# Shaping a minibinder against a bacterial receiver domain

A surface that mixes exposed hydrocarbon with acidic and basic side chains poses a chemical problem: a binder must cover the nonpolar parts without stranding charged groups away from water. The target here, a bacterial response regulator receiver domain-containing protein, presents such a surface across its helices and loops. Every structure and outcome below is computed, not measured.

Target sequence: MPIRQKIVAVVDDDRSMLKAIERLLGARGFRVEVSLSAEAFLASGASEYADCLLLDIQLGQMSGLELRRQLAKCGCTIPVIFITAVDAESTRQEALKAGCAGFLRKPFPSHLLFAAIQKALG

Starting minibinder, 67 residues: MLSKKEIVEKIAERYRKKGYKVRVEYLDNGSILVIAYDKNGNPVDYLLVDYKVSYDSLLKYYEKVIQ

A model of the two together, with the target as the first chain:
Amino acid sequence: MPIRQKIVAVVDDDRSMLKAIERLLGARGFRVEVSLSAEAFLASGASEYADCLLLDIQLGQMSGLELRRQLAKCGCTIPVIFITAVDAESTRQEALKAGCAGFLRKPFPSHLLFAAIQKALG
Amino acid sequence: MLSKKEIVEKIAERYRKKGYKVRVEYLDNGSILVIAYDKNGNPVDYLLVDYKVSYDSLLKYYEKVIQ
């Protein structure tokens, strides 16, 4: 049976975080598409083909919450997992209202990330 | 008093006591990455201590993972 490699898009303005996630998910057989900003992600076109989006809330100009709302407005159904160092309940509630497949606070062990991705991929 | 770096090194030591090889990467922006490898050289766990993670949050995580 052919197995299509799953594609995980990752948006984070921290290059070190992107490198770490790329190594982590690559070792598990995922294809990883990284972007340093919400704008770069939109320009890349990955919203059209990625199977899951890992999305940092604290981004430069356009926040991760703003990106999620824009994707919803455009009819994009990609499952979104928020990842963030923000430890505020109001931020978590905004993420839930915007719709997400998961929410992870930094720091987190990688097994929680894998579980969130597997759940999002169904 | 333990520093953020010293807390992370103690977490790494705990992985080593369990038999893992451990790499600790100190990043330019102040973030710290802990990578545990099994005996075959496969990464089996990652801990990213993002520079935005507060000292108190890191300490609480450490206390949760130790005896």

Mutations are always in the binder, and target residues are identified as such. Each mutant is built on the best design so far and compared with it, and its mutations carry forward only if it comes out ahead.

## The strands and their loops

The first mutant has glutamine in place of Glu25 and histidine in place of Asp50, and it comes out behind in the prediction. Glu25, on the first strand, forms a salt bridge with target Arg23, while Asp50, in a loop, forms one with target Lys106 but lies near the like charge of target Asp14. Removing both bridges may be costly, though the mutant cannot be placed reliably on the target.

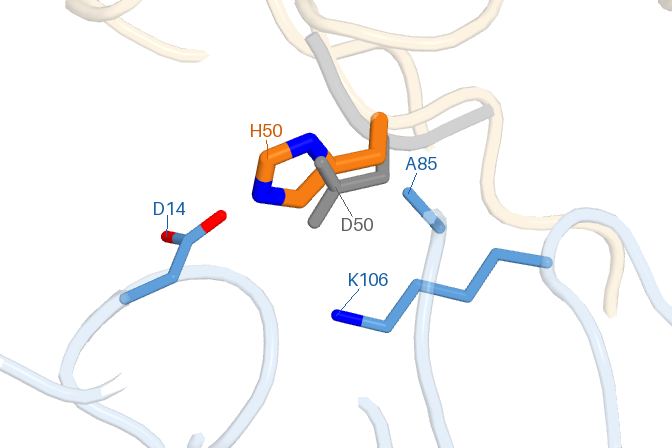
Histidine (orange) in place of Asp50 (gray), laid onto the earlier design's pose, with target Asp14, Ala85 and Lys106 in blue. Throughout, dashed lines are the polar contacts of just the one model drawn; the text follows the consensus of the predictions, so the two can differ.

With tyrosine in place of both Glu25 and Ile35, the design is expected to be a weaker binder. Tyrosine lacks the charge that pairs Glu25 with target Arg23, which Ile35 on the second strand only grazes. Where the new rings would settle is uncertain.

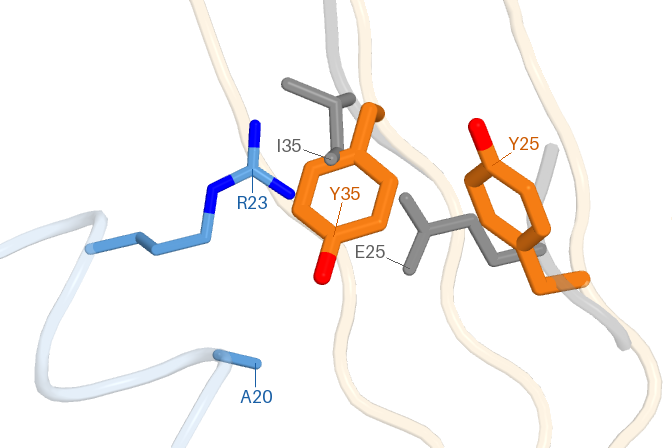
Tyrosines in place of Ile35 and Glu25, with target Ala20 and Arg23.

Leucine in place of Asn29, with tyrosine in place of Asp50, falls behind in the prediction. No dependable pose emerges, but leucine cannot reproduce the loop asparagine's hydrogen bond to target Asp14, nor tyrosine the salt bridge to target Lys106.

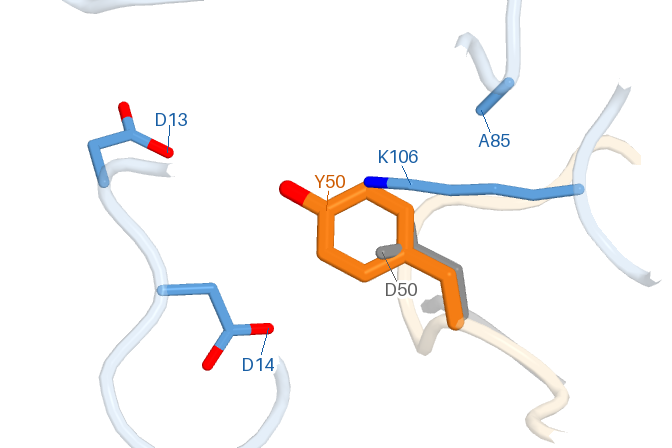
Tyrosine in place of Asp50, with target Asp13, Asp14, Ala85 and Lys106.

Phenylalanine in place of both Leu27 and Tyr61 leaves the prediction about level, so neither is kept. Position 27 rests against target Ser16 either way. On the second helix, position 61 extends its contact from target Pro109 to target Pro107 and Phe108, while binder Tyr46 loses a backbone hydrogen bond to target Ser110. Gain and loss may cancel.

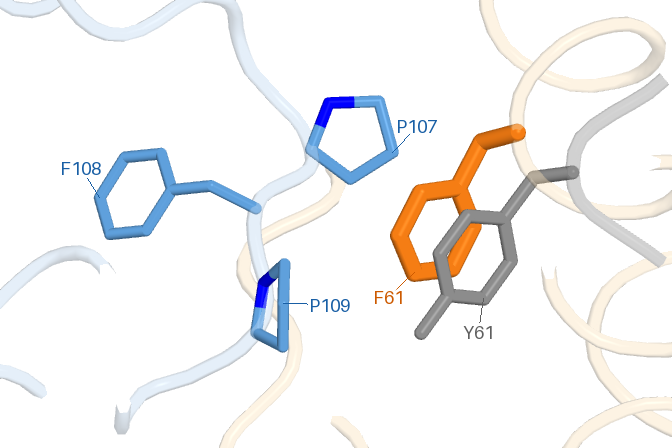
Phenylalanine in place of Tyr61, with target Pro107, Phe108 and Pro109.

Glutamate in place of Tyr46 and phenylalanine in place of Leu48 give what is expected to be a stronger binder, and both third-strand mutations are kept. Glu46 retains the backbone hydrogen bonds to target Ser110 and the contact with target Leu24, and adds a salt bridge to target Arg23. Phe48 covers target Met17, as leucine does, and also reaches target Ala20. Charge pairing, fuller nonpolar packing or both could be responsible.

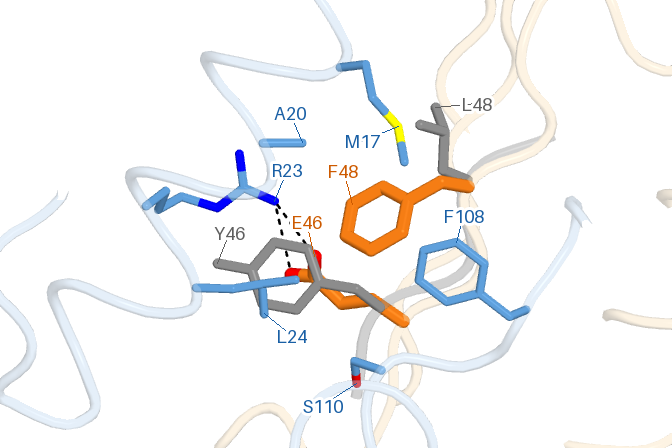
Glutamate in place of Tyr46 and phenylalanine in place of Leu48, with target Met17, Ala20, Arg23, Leu24 and Ser110.

## The target's acidic loops and neighboring prolines

A mutant with phenylalanine in place of Asn29 and tryptophan in place of Lys52 comes out far behind in the prediction. Asn29 hydrogen-bonds to target Asp14, and Lys52 forms salt bridges with target Asp12, Asp13 and Asp56. Large neutral rings plausibly suit this acidic cluster poorly, although their placement is unresolved.

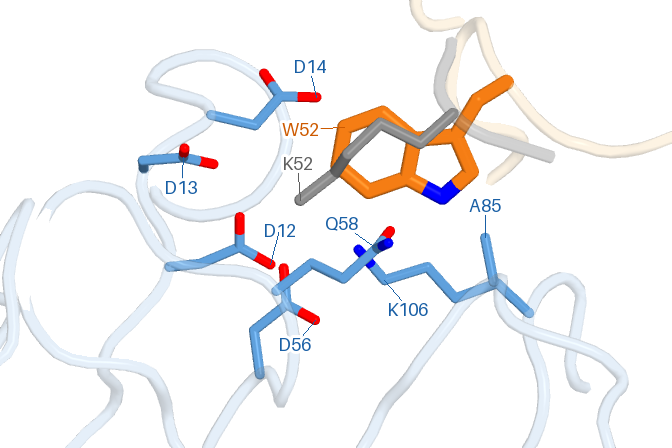
Tryptophan in place of Lys52, with target Asp12, Asp13, Asp56 and Gln58.

Tryptophan in place of Leu33, together with leucine in place of Tyr61, is expected to make a much weaker binder. Leu33 only brushes target Arg23, whereas Tyr61 lies against target Pro107 and Pro109. Aromatic rings often pack well on proline, so losing this one may matter, but without a trustworthy pose the tryptophan's bulk is equally suspect.

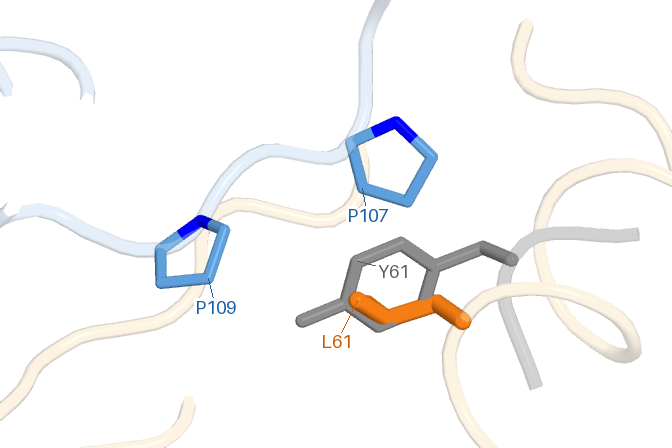
Leucine in place of Tyr61, with target Pro107 and Pro109.

Glutamine in place of Glu46 and asparagine in place of Val53 put the design far behind in the prediction. The first removes the charge facing target Arg23, and the second puts a polar amide where valine packs against target Lys106 and Pro107. The mutant's own contacts cannot be read with confidence.

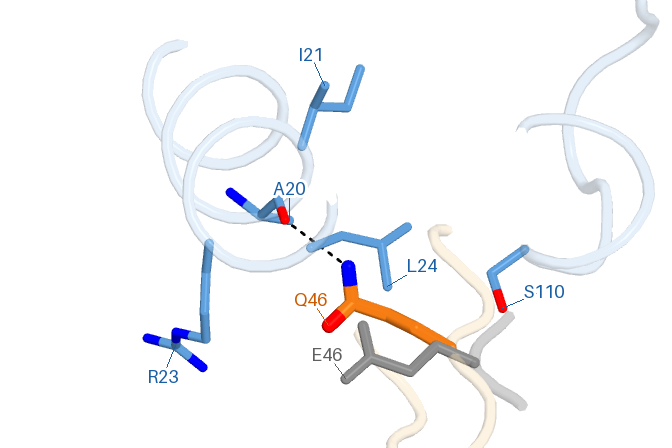
Glutamine in place of Glu46, with target Arg23, Leu24 and Ser110.

With serine in place of Val49 and leucine in place of Asp50, a much weaker binder is expected. Val49 scarcely reaches target Pro107, while Asp50 pairs with target Lys106 close to target Asp12 and Asp14. No reliable pose is found, but a nonpolar leucine would offer these charges no partner.

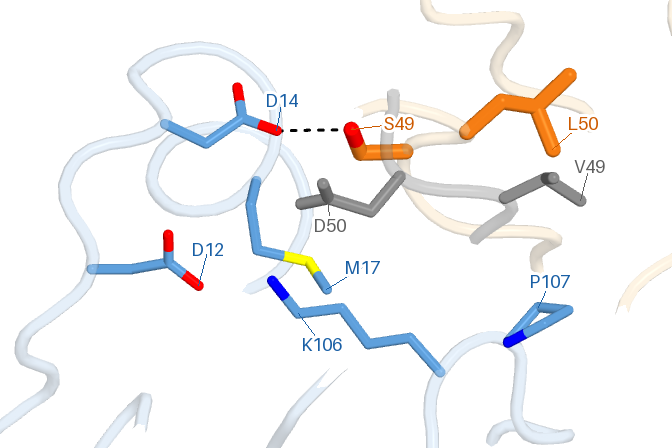
Leucine in place of Asp50 and serine in place of Val49, with target Asp12, Asp14, Lys106 and Pro107.

Arginine in place of Tyr26 and serine in place of Asp50 come out far ahead in the prediction, and both carry forward. Position 26 has no steady target contact before or after. Ser50 gives up the salt bridge to target Lys106 but hydrogen-bonds to target Asp14, turning a likely repulsion into an attraction. Binder Asn29 gains a hydrogen bond to target Ser16, while binder Ser31 and Lys52 lose theirs to target Asp14 and Gln58, respectively.

Histidine, tyrosine and leucine also remove the negative charge at position 50, so serine's small size and hydroxyl probably matter too. Still, a contribution from Arg26 cannot be excluded.

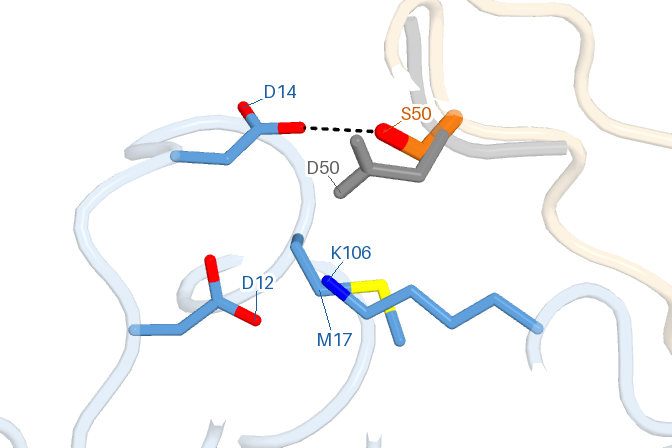
Serine in place of Asp50, with target Asp12, Asp14, Met17 and Lys106.

## The third strand and the loop beyond it

Valine in place of Asp45 and leucine in place of Phe48 are expected to weaken binding greatly. Asp45 hydrogen-bonds to the backbone and side chains of target Ser110 and His111, and Phe48 spans target Ser16, Met17 and Ala20. The new arrangement is uncertain, but valine's side chain cannot accept hydrogen bonds and leucine offers less surface than phenylalanine.

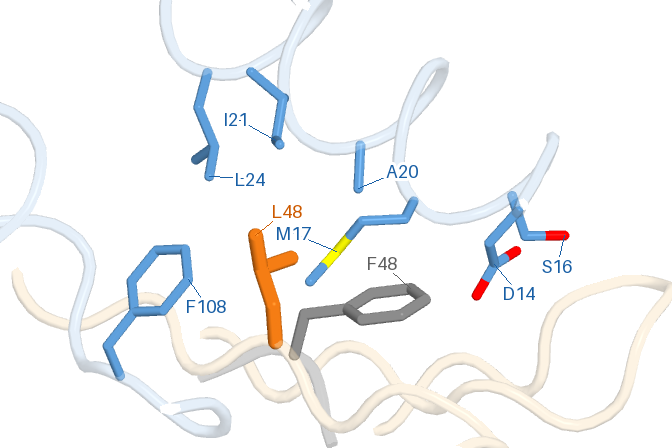
Leucine in place of Phe48, with target Ser16, Met17 and Ala20.

The mutant with phenylalanine in place of Tyr51 and tyrosine in place of Lys52 lands far behind in the prediction. Tyr51 skims target Asp14 and Lys52 pairs with target Asp13 and Asp56, yet neither replacement holds a steady contact. Binder Val53 also loses its packing and Glu46 its salt bridge, suggesting a disturbance that spreads beyond the loop.

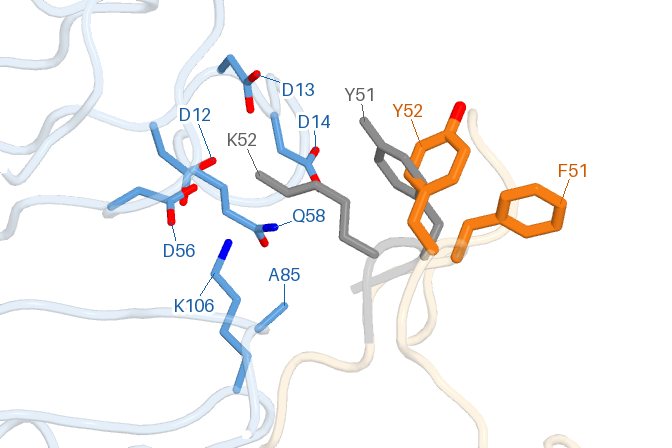
Tyrosine in place of Lys52 and phenylalanine in place of Tyr51, with target Asp13, Asp14 and Asp56.

## The strands facing the target helix

Arginine in place of Lys21, with phenylalanine in place of Leu27, comes out behind in the prediction. Position 21 makes no lasting target contact in either form. Phe27 packs more fully than leucine on target Ser16, and binder Lys52 regains its hydrogen bond to the backbone of target Gln58. These contacts do not explain the setback.

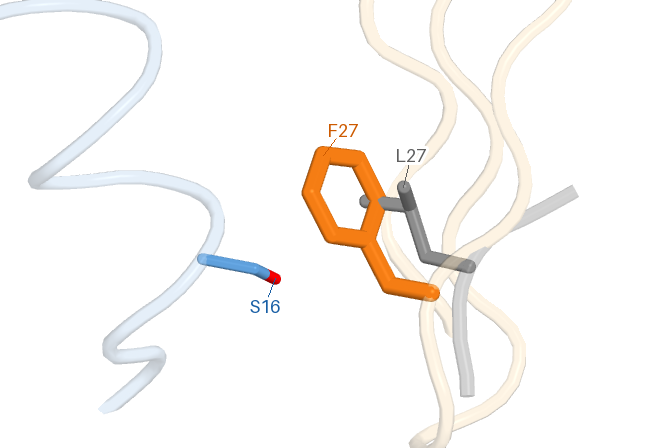
Phenylalanine in place of Leu27, with target Ser16.

Methionine in place of both Asn29 and Leu33 is expected to give a stronger binder, which becomes the best design so far. Met29 forfeits the hydrogen bond to target Ser16, but binder Ser31 now supplies one. Met33 packs against target Arg23 and Leu24, where leucine hardly makes contact, perhaps because a flexible chain follows the helix better. Target Arg23 switches its salt bridge from binder Glu46 to Glu25, binder Asp28 pairs with target Lys19, and binder Val53 leaves target Lys106. Neither methionine can be credited alone.

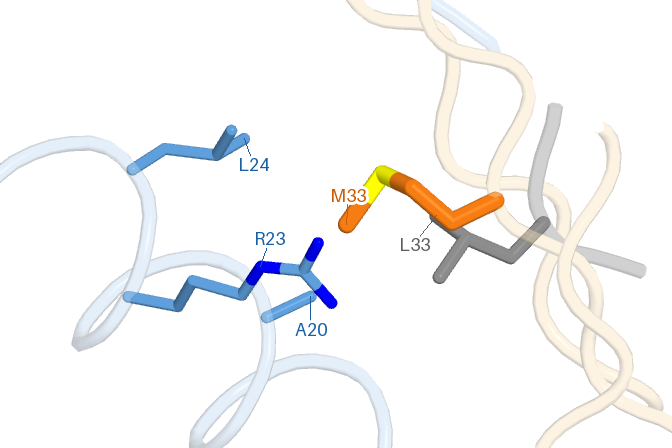
Methionine in place of Leu33, with target Ala20, Arg23 and Leu24.

## Around target Ser110 and His111

Histidine in place of Asp45 and glutamine in place of Glu46 fall far behind in the prediction. His45 only grazes target Ser110, losing the aspartate's hydrogen bonds. Gln46 keeps its backbone bonds to that serine but loses the side-chain bond. Binder Met33 also parts from target Leu24, and binder Ser50 from target Ser16.

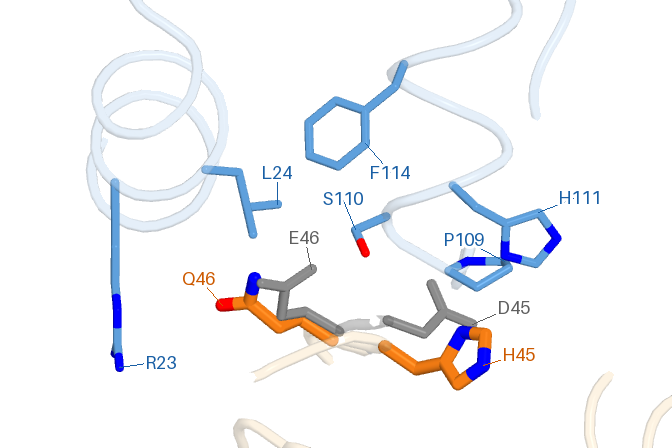
Glutamine in place of Glu46 and histidine in place of Asp45, with target Leu24, Ser110 and His111.

With tyrosine in place of Asp45 and histidine in place of Lys52, the design is expected to be a much weaker binder. Position 52 rests on target Asp14 before and after, whereas Tyr45 trades the hydrogen-bond network for packing on target Pro109. The same Met33 and Ser50 contacts disappear, and a new salt bridge from binder Glu46 to target Arg28 apparently fails to compensate.

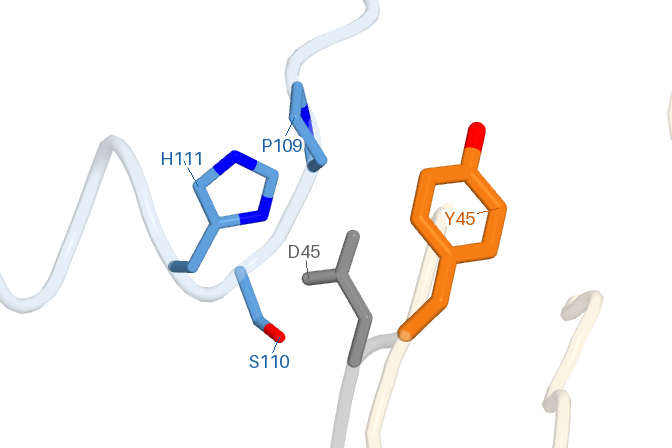
Tyrosine in place of Asp45, with target Pro109, Ser110 and His111.

Tyrosine in place of both Asp45 and Leu58 comes out far behind in the prediction. Leu58, on the second helix, only just meets target Pro107, and the mutant has no reliable pose. Losing the bonds from Asp45 to target Ser110 and His111 is a likely cause, since every mutant replacing it fares badly, though always alongside another mutation.

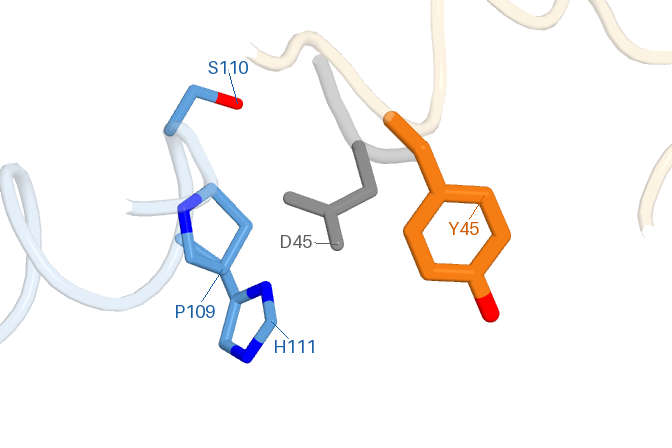
Tyrosine in place of Asp45, shown with target Pro109, Ser110 and His111.

## The whole interface

The best design overall carries Arg26, Met29, Met33, Glu46, Phe48 and Ser50. Its interface is confidently modelled, and it is expected to be a much stronger binder than the starting design.

Final sequence: MLSKKEIVEKIAERYRKKGYKVRVERLDMGSIMVIAYDKNGNPVDELFVSYKVSYDSLLKYYEKVIQ

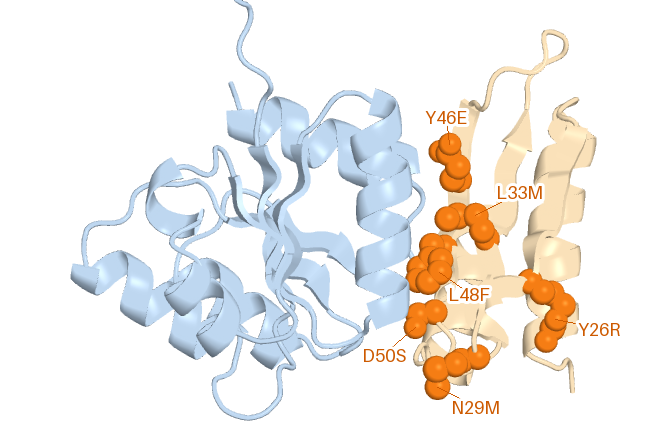
The final complex, with the target pale blue, the binder pale orange and side chains that differ from the start as orange spheres.

The predictions favor an interface centered on the binder's third strand: aspartate at 45 to bond with target Ser110 and His111, glutamate at 46 with its backbone paired to target Ser110, leucine at 47 against target Pro107 through Pro109, and phenylalanine at 48 over target Met17 and Ala20. Around this core they favor a small polar residue at 50, lysine at 52, a flexible nonpolar chain at 33, valine at 53 and an aromatic ring at 61. Binder Glu25, Asp28 and Lys60 supply opposite charges for target Arg23, Lys19 and Asp87.

Since the mutations come in pairs, these preferences remain inferences. The predictions argue against replacing Asp45, putting bulky side chains at 50 or aromatic ones at 52, and giving up well-matched polar contacts for extra packing.